# Side-chain replacements in an antibody Fv against a DNA binding protein

The target is a DNA binding protein: MNATEMLNHILGLDRSDEERSADYHATGDKAFASADDLIAQARELMATDPYKAEELLNLAESRVAQARNYWAR

The starting Fv, numbered sequentially along each chain: VH: QVQLVQSGAEVKKPGSSVKVSCKASGYTFTSYSISWVRQAPGQGLEWIGGITPLDSFTNYNAKFQGRVTITVDKSTTTAYMELSSLRSEDTAVYFCARGDRSGSSGGMDVWGQGTTVTVSS VL: DIQMTQSPSSLSASVGDRVTITCKASQSIGNSLAWYQQKPGKAPKFLIYAASNLASGVPDRFSGSGSGTDFTLTISSLQPEDFATYFCQQYDLLPFTFGQGTKLEIK

All structures and binding outcomes here are computed predictions, not measurements.

## Light S28→G

Light S28, in CDR-L1, makes a backbone hydrogen bond to target R73. Replacing it with glycine leaves predicted binding about the same, so the starting Fv remains the reference, the best design so far. Glycine only grazes R73, suggesting that the bond contributes little.

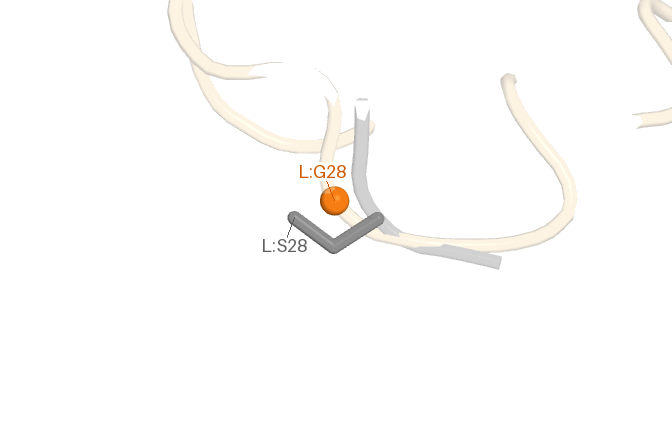
Light S28→G, with the old side chain gray and the new orange; target residues, blue in close-ups, are too distant to appear here. These views use one predicted model apiece and draw its polar contacts as dashes; only those that persist from model to model count as bonds in the text.

## Heavy S102→W and S104→Y, light L93→D

In CDR-H3, heavy S102 brushes target L59, S62 and R63, while heavy S104 lies against target Q66 and hydrogen-bonds to it. Light L93, in CDR-L3, nestles among target Y24, Y70 and R73. The calculation strongly disfavors the three replacements. No reliable pose emerges; the rings may crowd the interface, or aspartate may suit the aromatic patch poorly.

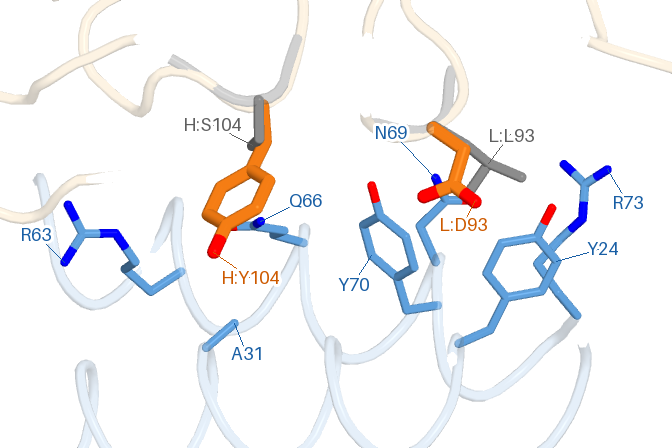
Light L93→D and heavy S104→Y laid onto the earlier pose, with target residues including Y24, Q66, Y70 and R73.

## Heavy S102→A

This design removes just the hydroxyl of heavy S102, at the fringe of target L59, S62 and R63. Predicted binding is essentially unchanged, and the reference stands. Alanine keeps the same faint contacts, so the hydroxyl appears dispensable.

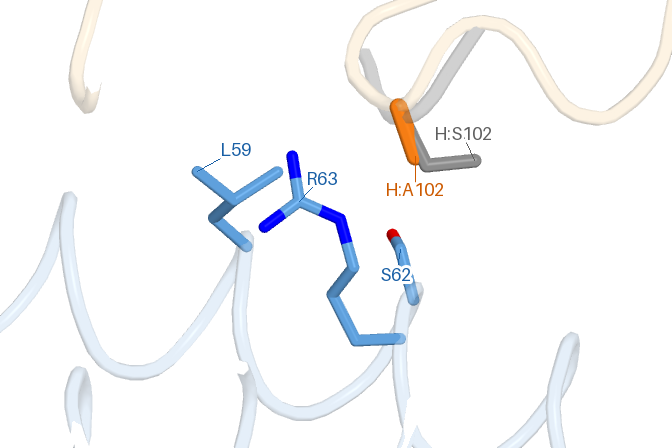
Heavy S102→A beside target L59, S62 and R63.

## Heavy L54→H and R101→L

Heavy L54, in CDR-H2, rests on target E55, L56 and L59, and heavy R101, in CDR-H3, on target N58 and L59. Together the replacements are predicted to diminish binding greatly. The Fv cannot be placed with confidence. Polar histidine may be a poor partner for the target leucines, but losing the arginine could matter as much.

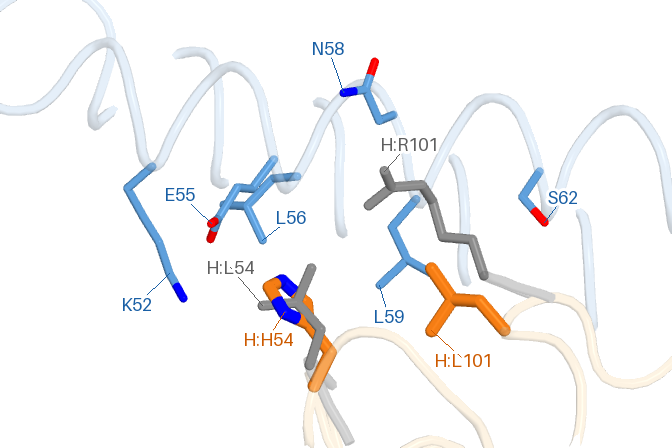
Heavy L54→H and R101→L, with target residues including E55, L56, N58 and L59.

## Light S28→P and L93→I

Both positions meet target R73, light S28 through a backbone hydrogen bond and light L93 through packing that extends to target Y24 and Y70. The calculation is indifferent to this pair, which is not kept. Proline and isoleucine preserve those contacts, although heavy S104 loses its hydrogen bond to target Q66. The patch seems to accept another aliphatic residue of leucine's size.

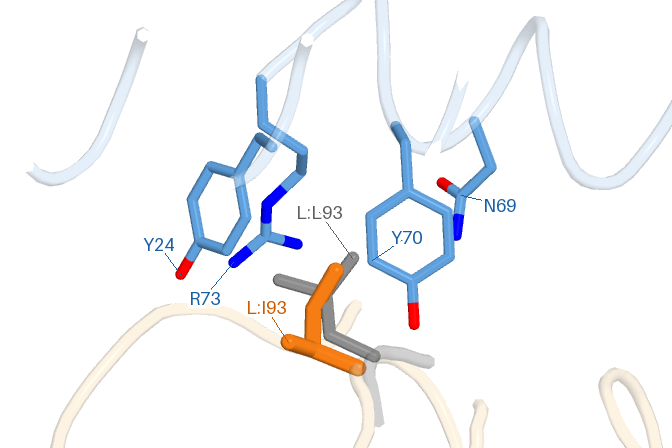
Light L93→I among target Y24, N69, Y70 and R73.

## Heavy S104→H

Heavy S104 touches and hydrogen-bonds to target Q66. Histidine here is predicted to boost binding, and this design becomes the reference.

The imidazole lies against both target Q66 and Y70 and hydrogen-bonds to Y70. Its greater reach probably explains the gain. Elsewhere, heavy T30 loses its hydrogen bond to target E55 and heavy R101 leaves target N58, while a potentially repulsive approach of heavy K74 to target K52 disappears.

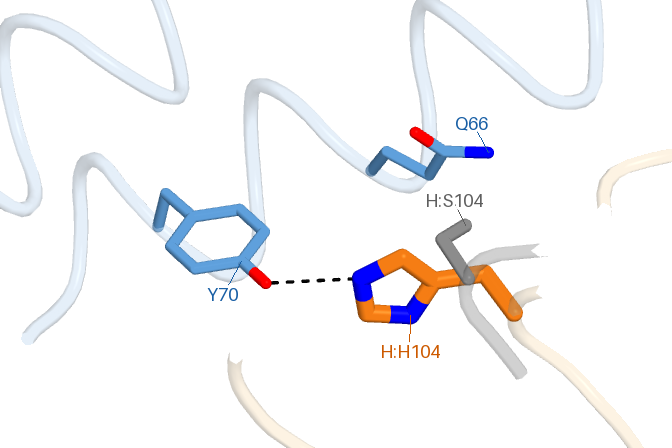
Heavy S104→H with target Q66 and Y70.

## Heavy P53→A, light L94→I

Heavy P53, in CDR-H2, has no persistent target contact; light L94, in CDR-L3, leans on target Y70 and makes a backbone hydrogen bond to it. The calculation favors the pair, and both replacements enter the reference.

Isoleucine keeps both Y70 interactions and also reaches target T27. In CDR-H2, heavy T52 gains packing against target L59, and heavy F57 against target A31. Removing proline may let that loop settle closer, but its share cannot be separated from the isoleucine's.

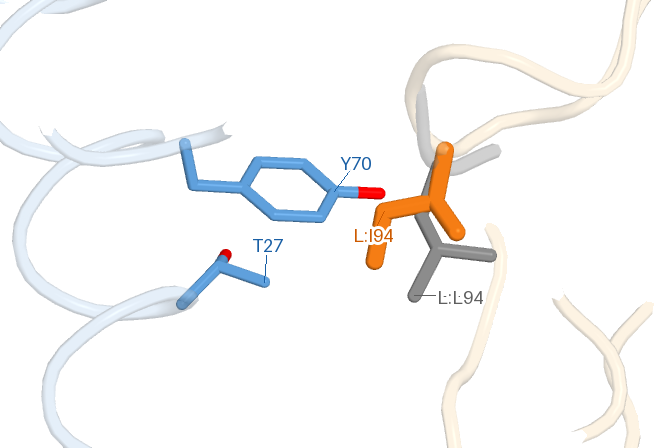
Light L94→I with target T27 and Y70.

## Heavy S102→T, light D92→G and L93→R

Heavy S102 now skims target L59, S62 and Q66. Light D92 hydrogen-bonds to target N69 and forms a salt bridge with R73, while light L93 covers target Y24, Y70 and R73. This design is heavily disfavored.

The pose shifts, bringing heavy A62 against target R20 and Y24 and breaking some CDR-H2 contacts. Threonine meets target Q66, but glycine retains only the backbone bond to N69, and arginine scarcely reaches target N69 and A72. Removing an acid and adding a base near target R73 plausibly unseats CDR-L3, as might the lost leucine packing.

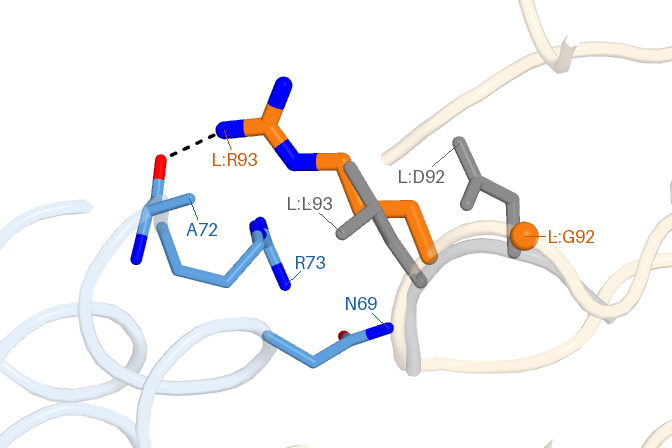
Light L93→R and D92→G near target N69, A72 and R73, with the old binder laid onto the new pose.

## Light S28→G in the updated reference

In the current reference, light S28 makes only glancing contact with target R73. Glycine again has no appreciable effect on predicted binding, and serine stays. The contact remains marginal, as befits a peripheral position.

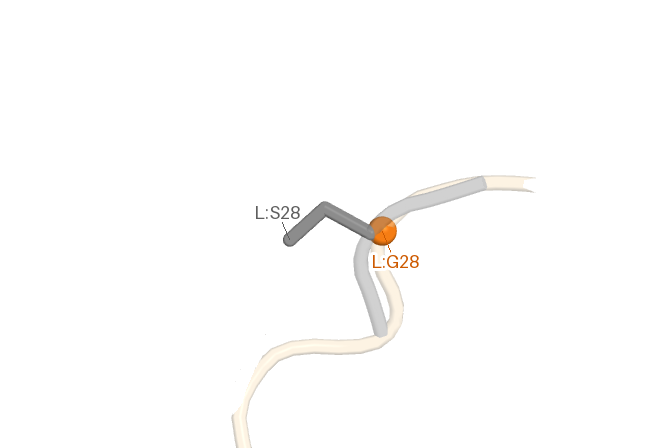
Light S28→G, with no target residue near enough to draw.

## Heavy S102→L

Leucine replaces heavy S102, which sits loosely beside target L59, S62 and Q66. The replacement is predicted to diminish binding.

Leucine presses against target S62 and Q66, and new hydrogen bonds appear elsewhere. However, the recently gained packing by heavy T52 and F57 disappears, as does the backbone bond from light D92 to target N69. Bulk here may improve the local fit at the expense of neighboring loops.

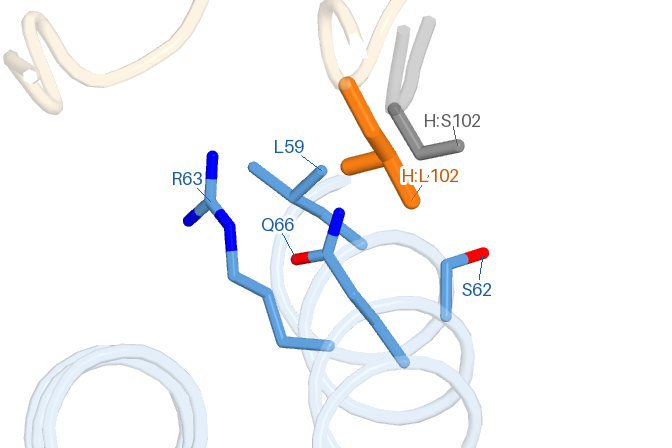
Heavy S102→L with target L59, S62, R63 and Q66.

## Heavy S33→N and S102→A, light Q27→D

Heavy S33, in CDR-H1, makes no lasting target contact. Heavy S102 lightly touches target L59, S62 and Q66, and light Q27, in CDR-L1, grazes target Y24 and R73. Favored by the calculation, this design becomes the reference.

Alanine makes a backbone hydrogen bond to target Q66, while asparagine stays out of steady contact and aspartate only brushes R73. Heavy H104 gains a hydrogen bond to Q66, heavy R101 settles against target E55, and light S28 recovers its backbone bond to R73. Since alanine alone is neutral in the starting Fv, the gain may depend on its companions or on the earlier replacements.

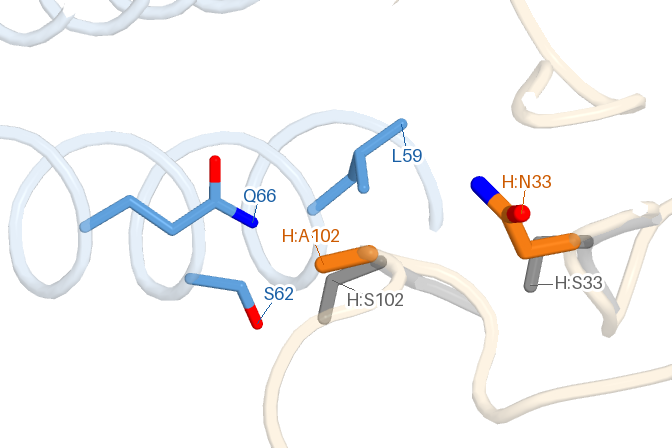
Heavy S102→A and S33→N with target L59, S62 and Q66.

## Heavy T52→Y and R101→E

Both residues lie against target L59. Heavy T52 also hydrogen-bonds to target R63, and heavy R101 forms a salt bridge with target E55. The calculation disfavors these replacements.

Glutamate gives up E55 for a salt bridge with R63 and a hydrogen bond to target S62. Tyrosine keeps L59 but loses the R63 bond, and heavy L54 comes away from target L56 and L59. The new charge pair apparently fails to repay those losses.

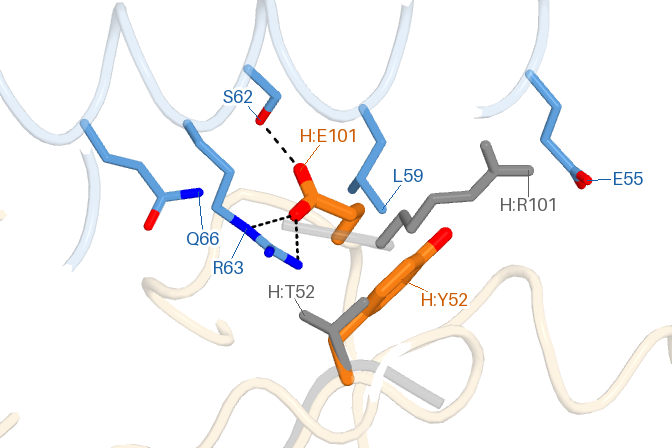
Heavy R101→E and T52→Y with target E55, L59, S62, R63 and Q66.

## Heavy N59→I, light D92→L and I94→V

Heavy N59, in CDR-H2, just reaches target K30. Light D92 engages target N69 and R73, and light I94 spans target T27 and Y70. The combination is predicted to diminish binding.

The new isoleucine merely skims T27 and K30. Leucine rests on N69 and keeps the backbone bond, but forfeits the side-chain hydrogen bond and the R73 salt bridge. The shorter valine holds Y70 but loses T27. Either light-chain loss could explain the decline.

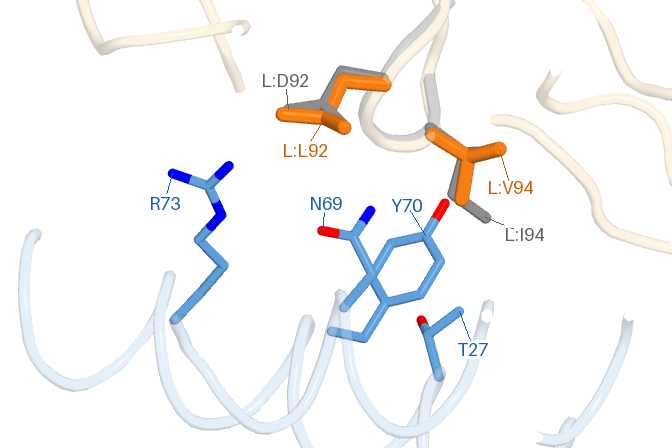
Light I94→V and D92→L with target T27, N69, Y70 and R73.

## Heavy D55→S

Heavy D55, in CDR-H2, lies against target L38 and L59 and forms a salt bridge with target R63. This single replacement is predicted to diminish binding sharply. There is no dependable pose to inspect, but serine is shorter and uncharged, so the salt bridge is probably an anchor.

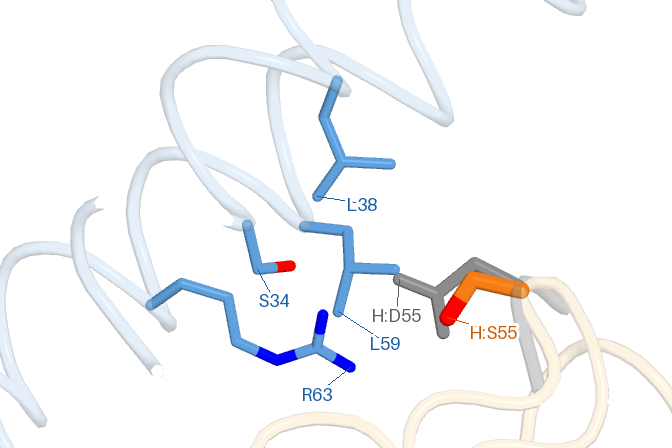
Heavy D55→S laid onto the earlier pose, with target S34, L38, L59 and R63.

## Light L93→W

Light L93 fits against target Y24, Y70 and R73. Tryptophan is strongly disfavored by the calculation. The indole keeps those partners and adds target N69, but light D92 loses its hydrogen bonds to N69, and heavy R101 its packing against target E55. The large ring likely displaces its neighbor's polar contacts.

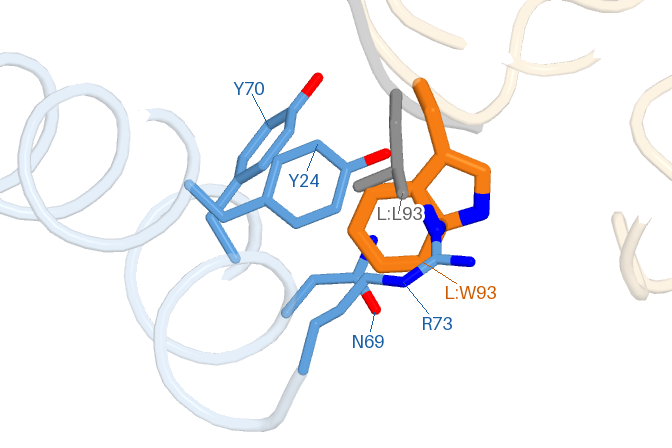
Light L93→W among target Y24, N69, Y70 and R73.

## The final design and what the target wants

The best design carries heavy S33→N, P53→A, S102→A and S104→H with light Q27→D and L94→I. Together they are predicted to boost binding greatly over the start, and the interface is modelled with confidence.

Its sequence: VH: QVQLVQSGAEVKKPGSSVKVSCKASGYTFTSYNISWVRQAPGQGLEWIGGITALDSFTNYNAKFQGRVTITVDKSTTTAYMELSSLRSEDTAVYFCARGDRAGHSGGMDVWGQGTTVTVSS VL: DIQMTQSPSSLSASVGDRVTITCKASDSIGNSLAWYQQKPGKAPKFLIYAASNLASGVPDRFSGSGSGTDFTLTISSLQPEDFATYFCQQYDLIPFTFGQGTKLEIK

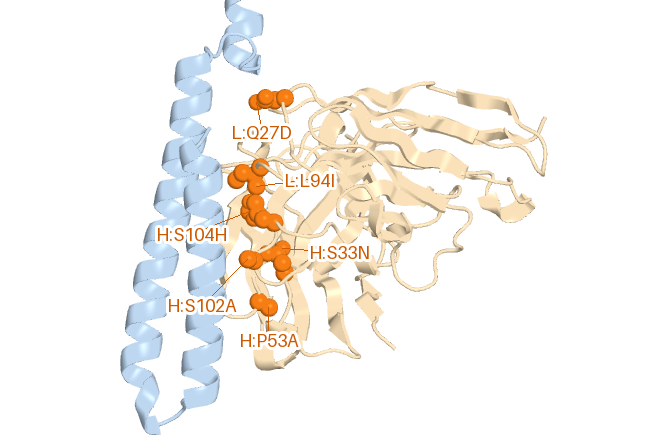
The final complex, target pale blue and binder pale orange, with side chains that differ from the start as orange spheres.

On the heavy chain, the predictions favor an acid at 55 facing target R63, surrounded by the packing of heavy T52, L54 and F57. In CDR-H3 they favor a small residue at 102 and histidine at 104 to span target Q66 and Y70. Heavy R101 pairs with target E55, though it is never replaced alone.

On the light chain, the favored designs keep aspartate at 92 for target N69 and R73, a medium aliphatic residue at 93 against target Y24 and Y70, and isoleucine at 94 reaching target T27. Light 28 is tolerant.

The predictions argue against removing the heavy 55 acid or adding bulk at heavy 102 or light 93. With less certainty, because the replacements come in groups, they also argue against charge at light 93 and against losing the light 92 acid. A larger side chain seems worthwhile only when its new contacts outweigh those it disturbs.